# Nanobody design review: a bacterial Roadblock/LC7/MglB protein

The target was a bacterial predicted regulator of Ras-like GTPase activity from the Roadblock/LC7/MglB family.

Target sequence: MDFPFDFSKKQLESIEDVLNEELIELGVQSVVLIDLAGNVIVNLDNGRCQHDVYSLAALAAANFGAVSAMANIIGEEEFSLLFHKGESDSIHFSKIGTDLLLLTIFGKDVSLGFLRLKVNEANDRIRDLLL

Starting nanobody, numbered sequentially like the target: EVQLVESGGRLVRTGGSLRLSCAASGDIFSIISMGWFRQAPGKEREVVAEIIISNGDTWHADFVKGRFTISRDNAKNTVYLQMNSLKPEDTAVYYCAADSDGPGGRAFYHWGQGTQVTVSS

Predicted complex (target, then binder):
């Protein structure tokens, strides 16, 4: 499913509401919605962290592209888990449709499994907003 | 496919202890984490505890910290929830859940049928 990159103000506000409700309120540190070229569409945080979001988005898009290419080389359509665990903080990647990537940064106080459940819910709501 | 079978729910007195078990079978190699959720009548389902299969890391909700402990037995593909110092507000149906990995980082959650825990005064 291809999403238009020309988002209305109302669509952006609705996406921000979804991400706040499902992820920021869960205790996630940062949520970044990007396209596959690394352009930032939405950037939210919990007010306690400062990241270079533009560098992160560019690297995340490049990383996703590289990982997808590796999957194709070994005969997979894509890898099923896109997650990088740090000692303190981790980053989770989730694709929305064919054109969007949701980045979630979280610490040890957030359950990975529950995070992934809430990411599914957020992604479904965002897809509905963009149809 | 992943199948989850819970057991161990029953009636206990306030202050009592109980251990819940959940055995996983089927496509268990796809499981990233297993855990326990609970749902009291008229309330939303809430996460209680989780364990990451690959490294054994555990997480517990604040409302059960110090009282409940999740653990697992890798040889049997079974997770346990040890519940101590039970309170009437712990009364709920407890569901075992497994998070399987899916395309694009999408989770596929599998749920057991639930086991009733009732804590009496």
């Amino acid at each position: 499913m291809d999403f238009p990159f020309d988002f209305s103000k109302k669509q952006l506000e609705s996406i921000e509401d979804v991400l706040n409700e499902e992820l920021i309120e869960l205790g996630v540190q940062s949520v970044v919605l990007i396209d596959l070229a690394g352009n930032v569409i939405v950037n939210l945080d919990n007010g306690r962290c400062q990241h270079d979001v533009y560098s992160l988005a560019a690297l995340a898009a490049a990383n996703f592209g590289a990982v997808s290419a590796m999957a194709n080389i070994i005969g997979e359509e894509e890898f099923s888990l896109l997650f990088h665990k740090g000692e303190s903080d981790s980053i989770h990647f989730s694709k929305i449709g064919t054109d969007l990537l949701l980045l979630t940064i979280f610490g040890k106080d957030v359950s990975l499994g529950f995070l992934r459940l809430k990411v599914n819910e957020a992604n479904d709501r965002i897809r509905d907003l963009l149809l | 496919e992943v199948q989850l079978v819970e057991s161990g729910g029953r009636l206990v007195r306030t202050g009592g202890s109980l251990r819940l078990s959940c055995a996983a079978s089927g496509d268990i190699f796809s499981i990233i984490s297993m855990g326990w959720f609970r749902q009291a009548p008229g309330k939303e389902r809430e996460v209680v505890a989780e364990i990451i299969i690959s490294n054994g890391d555990t997480w517990h909700a604040d409302f059960v910290k110090g009282r409940f402990t999740i653990s697992r037995d890798n040889a049997k593909n079974t997770v346990y929830l040890q519940m101590n110092s039970l309170k009437p507000e712990d009364t709920a149906v407890y569901y075992c859940a497994a998070d399987s990995d899916g395309p694009g980082g999408r989770a596929f959650y599998h749920w057991g049928q639930g086991t009733q825990v009732t804590v009496s005064s």

All structures and binding outcomes described here were computed, and none was measured.

## D101N

Asp101, in the binder's CDR3, formed a salt bridge with target Arg116, hydrogen-bonded to Ser80 and lay against Leu81. With asparagine there, predicted binding was essentially unchanged, and the starting design remained the parent. Asn101 hydrogen-bonded to both Ser80 and Arg116, although nearby CDR3 contacts loosened. The negative charge therefore seemed dispensable.

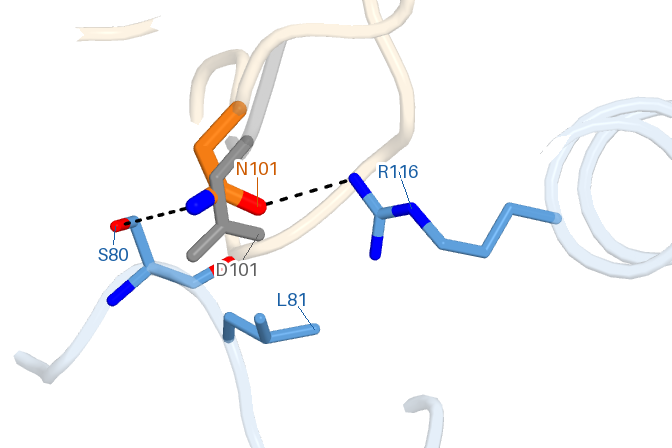
D101N beside target Ser80, Leu81 and Arg116, with the old side chain in gray, the new one in orange and target residues in blue. Only one of the repeated predictions is pictured each time, with dashes for its possible hydrogen bonds; some don't hold up in repeat predictions, and the text doesn't count them.

## S33I

Ser33 in CDR1 only grazed target Gly113. Isoleucine improved predicted binding, and this variant became the parent. Ile33 rested against Leu112 and Gly113 at the start of a target helix, probably covering nonpolar surface that the small, polar serine had left open.

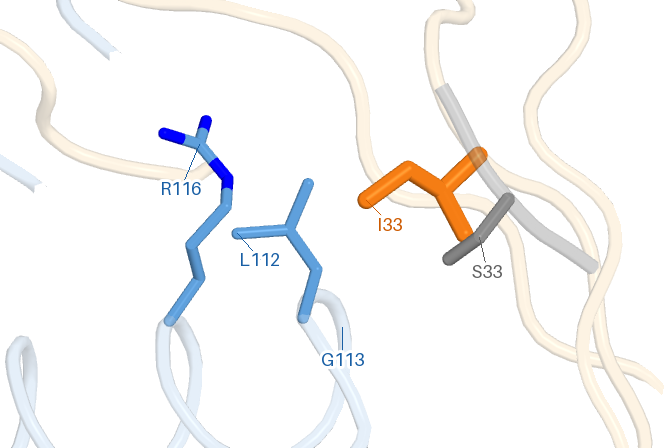
S33I with target Leu112, Gly113 and Arg116.

## I52R

In CDR2, Ile52 made marginal contact with target Leu112. The arginine variant ranked about level with the parent and was not kept. Arg52 merely brushed target Leu81 and Phe83, suggesting that neither side chain contributed much here.

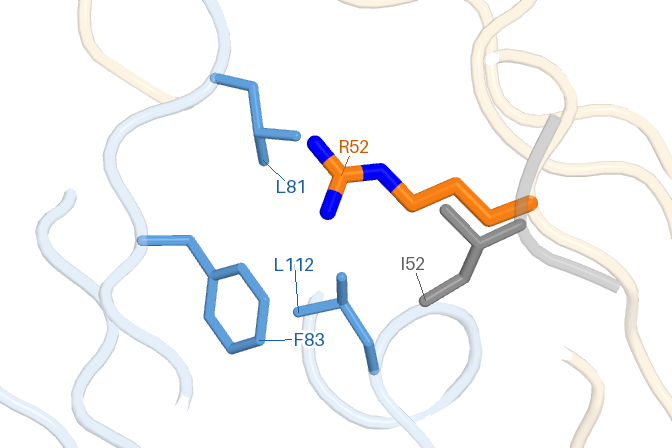
I52R with target Leu81, Phe83 and Leu112.

## E50R/D101R

Glu50 in CDR2 hydrogen-bonded to target Ser111 and the backbone of Leu112 and Gly113, while binder Asp101 hydrogen-bonded to target Ser80. Changing both to arginine greatly reduced predicted binding, and the pair was dropped. The variant could not be placed reliably on the target. Backbone amides at the start of a helix generally favor a carboxylate over a positive group, making Arg50 a plausible cause, although the mutations were not separated.

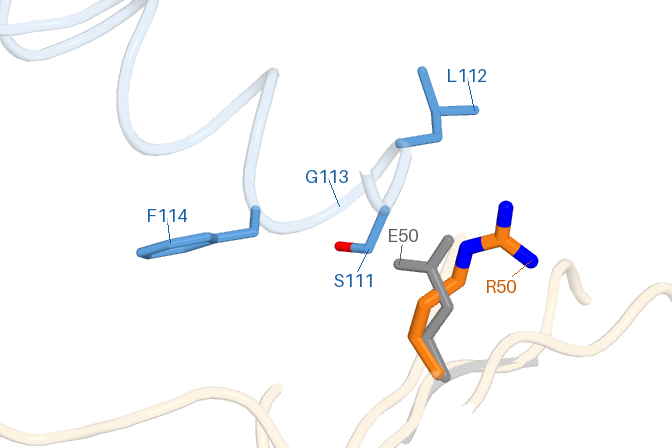
E50R laid onto the parent's pose, with target Ser111, Leu112, Gly113 and Phe114.

## I32S/Y109N

Ile32 in CDR1 touched target Leu81. Tyr109 in CDR3 lay against target Gly113 and Leu117 and hydrogen-bonded to the Gly113 backbone. The double mutant ranked worse and was set aside. Ser32 hardly reached Leu81, and Asn109 held no lasting contact. Binder Phe108 settled onto Gly113 and Leu117, but apparently could not make up for losing the larger side chains.

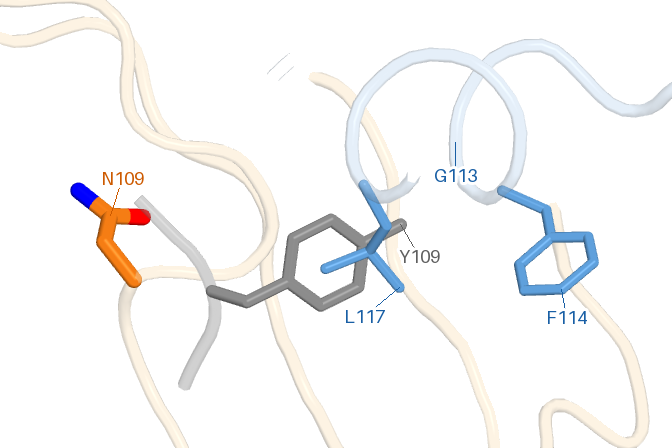
Y109N with target Gly113, Phe114 and Leu117.

## D101T/F108D

In the parent's CDR3, Asp101 hydrogen-bonded to target Ser80, and Phe108 had no consistent partner on the target. The modelled interaction got stronger with these mutations, and both were carried forward. Thr101 touched Ser80 without the hydrogen bond, and Asp108 also lacked a steady partner. The contacts did not explain the gain or show which mutation produced it.

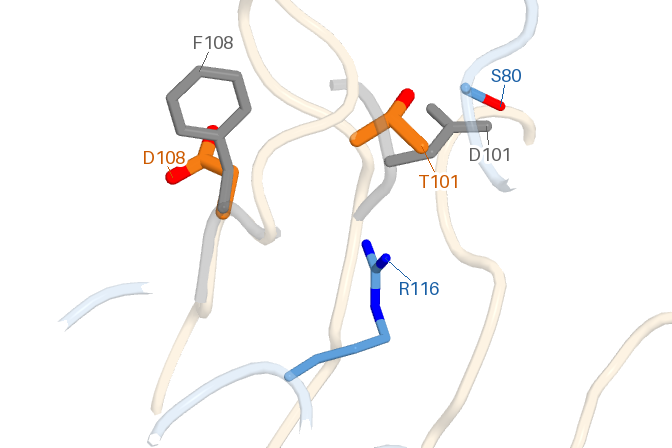
D101T/F108D with target Ser80 and Arg116.

## E50I

Binder Glu50 sat against target Ser111 and accepted hydrogen bonds from the backbone of Leu112 and Gly113. Isoleucine made predicted binding far weaker, so glutamate stayed. No dependable bound arrangement emerged. This single mutation pointed to Glu50 as an anchor, probably because it capped the helix amides, which a hydrocarbon side chain cannot do.

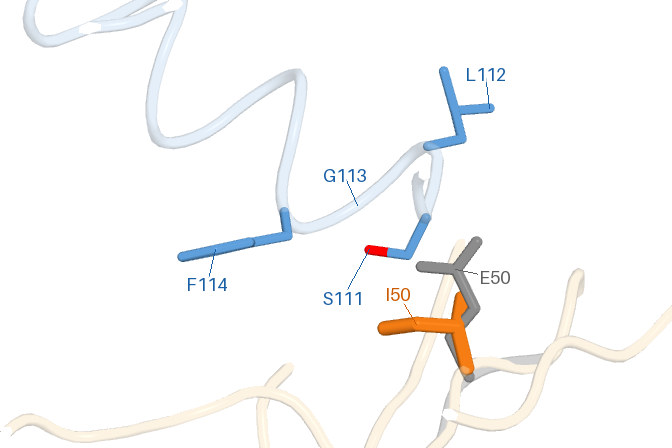
E50I superimposed on the parent's pose, with target Ser111, Leu112, Gly113 and Phe114.

## E50D/D99S

This variant shortened the binder's helix-capping Glu50 and replaced CDR3 Asp99, which formed a salt bridge with target Arg116. It ranked worse than the parent and was discarded. Asp50 hydrogen-bonded to target Ser111 but no longer to the helix backbone, while Ser99 made a neutral hydrogen bond to Arg116. Shorter reach, lost charge or both could have been responsible.

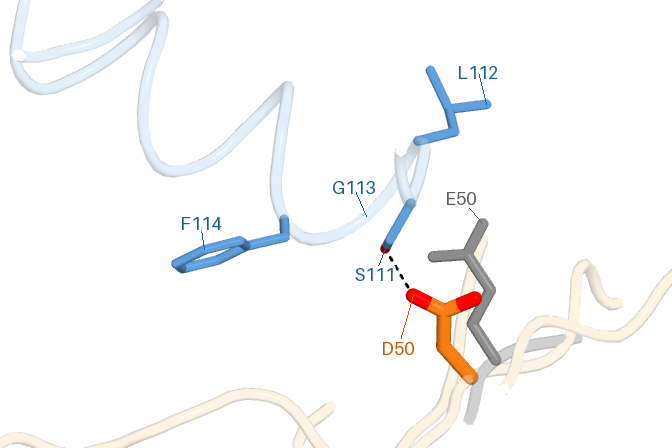
E50D with target Ser111, Leu112, Gly113 and Phe114.

## I52L/D99N

Binder Ile52 lightly touched target Leu112, and binder Asp99 paired with target Arg116. Together the mutations were predicted to impair binding, and neither was retained. Leu52 remained peripheral, while Asn99 lay against Arg116 and hydrogen-bonded to it. Losing the salt bridge seemed the likelier cause, and new hydrogen bonds from binder Thr101 to target Ser80 and Arg116 evidently did not compensate.

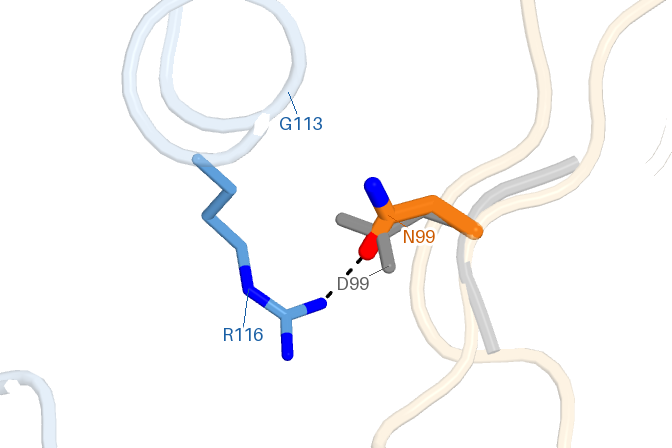
D99N with target Gly113 and Arg116.

## I33Q

The parent's Ile33 leaned on target Leu112. Predicted binding was weaker with glutamine, so isoleucine stayed. Gln33 reached Leu112 and Gly113, but binder Glu50 lost its hydrogen bond to the Leu112 backbone. As with the original serine, a polar side chain appeared less suited to this patch.

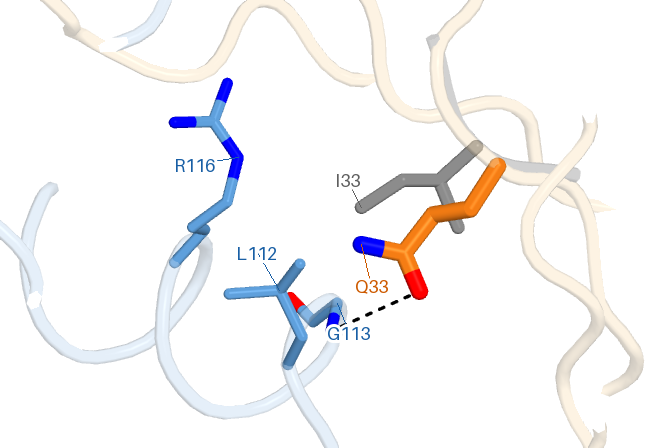
I33Q with target Leu112, Gly113 and Arg116.

## T101Y/R106K

Within CDR3, Thr101 touched target Ser80, while Arg106 lay along target Asn120 and formed a salt bridge with Asp124. The modelled interaction got weaker on mutating both, and the parent stood. Tyr101 still touched Ser80, and Lys106 kept the salt bridge but lost Asn120. Arginine's broader end group may have mattered, though the bulk of tyrosine could also have been costly.

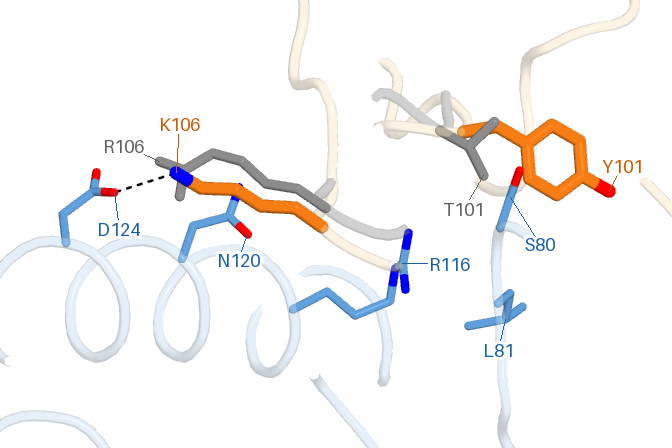
T101Y/R106K with target Ser80, Leu81, Arg116, Asn120 and Asp124.

## G104E

Gly104 in CDR3 used its backbone to hydrogen-bond to target Glu78. Glutamate left predicted binding about the same and was not adopted. Glu104 lost that bond and only skimmed target Glu78 and Arg127, suggesting that the bond was not critical.

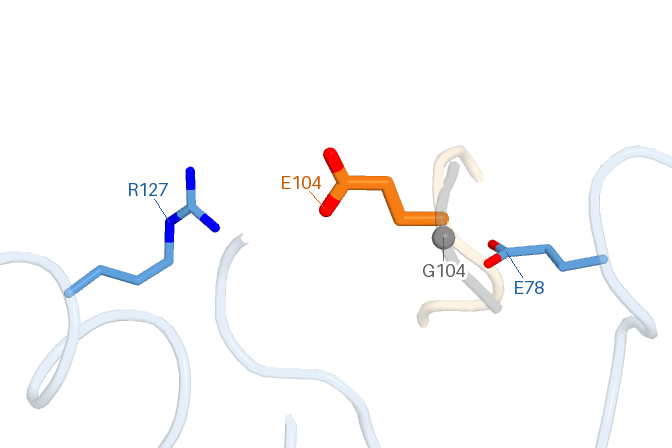
G104E with target Glu78 and Arg127.

## D99A/R106S

Binder Asp99 and Arg106 formed salt bridges with target Arg116 and Asp124, respectively. The variant replacing both ranked far worse and was dropped. Ala99 and Ser106 made only glancing contacts, and more distant interactions disappeared, including the salt bridge from binder Asp57 to target Lys85. The CDR3 charge pairs may together have kept the wider interface seated.

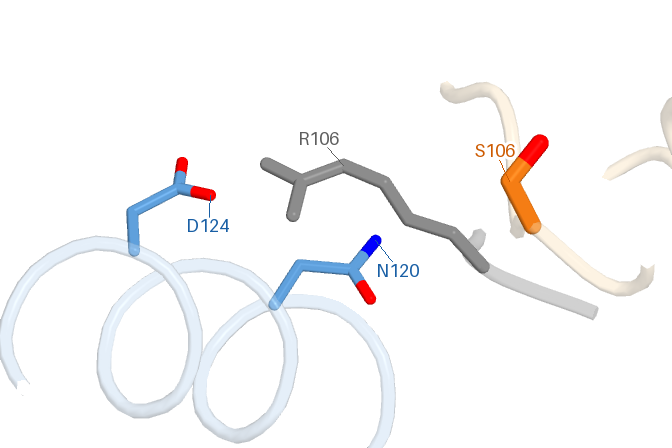
R106S with target Asn120 and Asp124.

## D57N/W59M

In CDR2, Asp57 paired with target Lys85. Binder Trp59 covered the target loop from Asp109 to Ser111 and hydrogen-bonded to the Lys108 backbone. Predicted binding was reduced, leaving the parent in place. Asn57 scarcely reached Lys85, and Met59 retained only Ser111. Either the missing charge or the loss of the broad indole ring could have accounted for the decline.

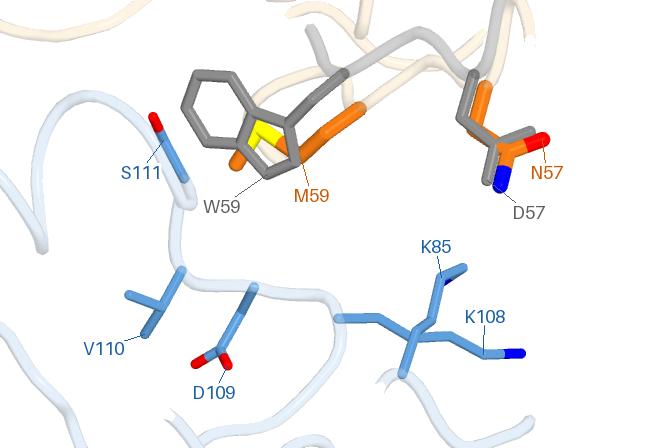
D57N/W59M with target Lys85, Lys108, Asp109, Val110 and Ser111.

## S100M

Ser100 in CDR3 had only faint contact with target Arg116. Methionine made no appreciable difference to the ranking and was not carried forward. Met100 found no stable partner, so its added nonpolar surface probably went unused.

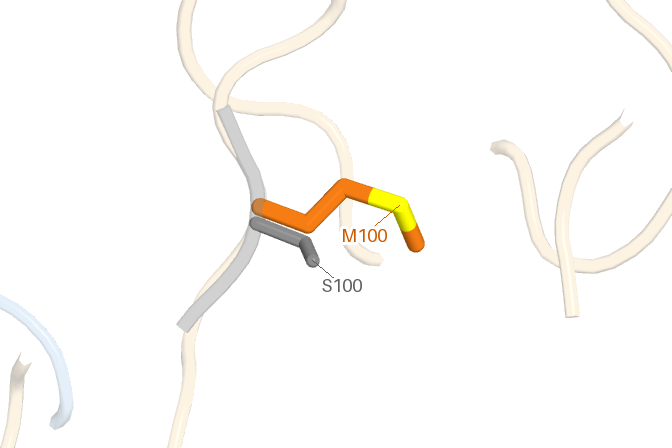
S100M, with no target residue near enough to be drawn.

## W59Y/R106T

Binder Trp59 spanned the target loop from Lys108 to Ser111, and binder Arg106 engaged target Asn120 and Asp124. This pair of mutations weakened predicted binding and was set aside. Tyr59 kept Val110 and Ser111 but lost Asp109 and the backbone hydrogen bond. Thr106 gave up both of arginine's partners, bonding instead through its backbone to target Arg116. Losses at either site plausibly contributed.

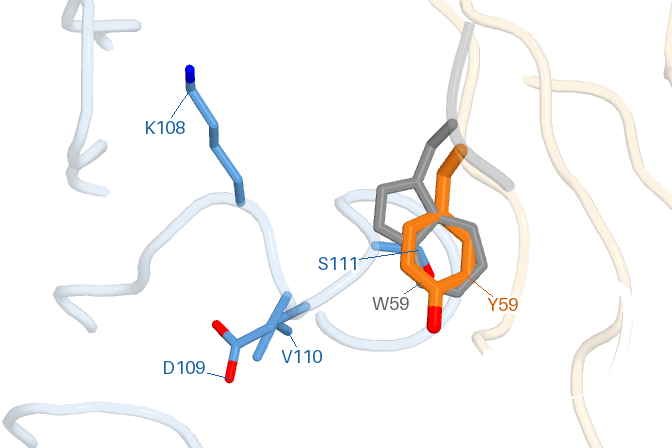
W59Y with target Lys108, Asp109, Val110 and Ser111.

## I32A/G105N

Ile32 in CDR1 rested on target Leu81, while Gly105 in CDR3 only brushed target Glu78, Ser80 and Arg116. The variant ranked better, and both mutations were kept. Ala32 touched target Leu82. Asn105 also lay against Leu82 and hydrogen-bonded to the target backbone at Leu81, Leu82 and Phe93, as well as to His92 and Arg116. This network was the likelier source of the gain, since an amide can both donate and accept hydrogen bonds, but neither mutation was tested alone.

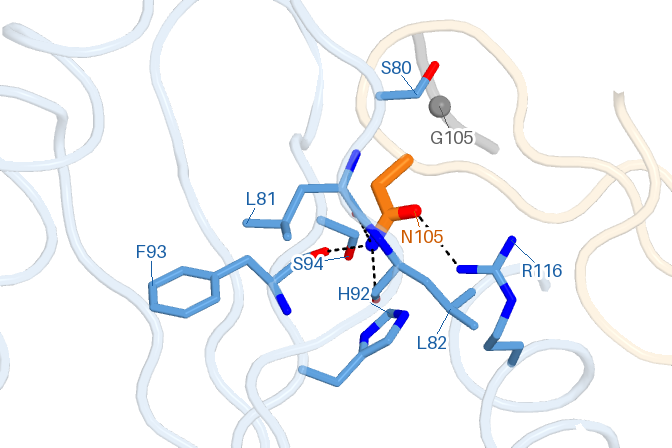
G105N with target Leu81, Leu82, His92, Phe93 and Arg116 among the surrounding residues.

## I32A/S33I/D101T/G105N/F108D

The best design overall combined these mutations, ranked far better than the starting nanobody and had a confidently predicted interface.

Final sequence: EVQLVESGGRLVRTGGSLRLSCAASGDIFSIAIMGWFRQAPGKEREVVAEIIISNGDTWHADFVKGRFTISRDNAKNTVYLQMNSLKPEDTAVYYCAADSTGPGNRADYHWGQGTQVTVSS

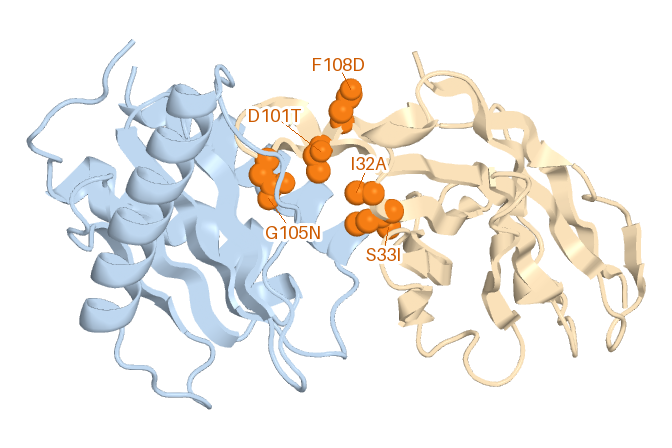
The whole final complex, with the target in pale blue, the binder in pale orange and side chains that differ from the start as orange spheres.

The predictions favored a binder that gripped the target helix beginning at Leu112. Single mutations gave the clearest evidence, supporting glutamate at binder position 50 to cap the helix and a nonpolar isoleucine at 33 to cover Leu112. Paired mutations less directly supported binder Asp99 and Arg106 opposite target Arg116 and Asp124, and binder Asp57 opposite target Lys85. They also supported the binder's large aromatics, Trp59 over the loop before the helix and Tyr109 along the helix itself. Framework Phe37, Val47 and Trp111 covered target Phe114 and Leu117 but were never varied.

Beside the helix, the predictions favored asparagine at binder position 105, reaching the target backbone around Leu82 and Phe93, together with alanine at 32. Thr101 with Asp108 was also preferred, for unclear reasons, and positions 52, 100, 101 and 104 each tolerated a single substitution. The changes to avoid, on this computed evidence, were replacing Glu50, putting a polar residue at 33 and, with less certainty, neutralizing Asp57 or Asp99, replacing Arg106, or shrinking Trp59 or Tyr109.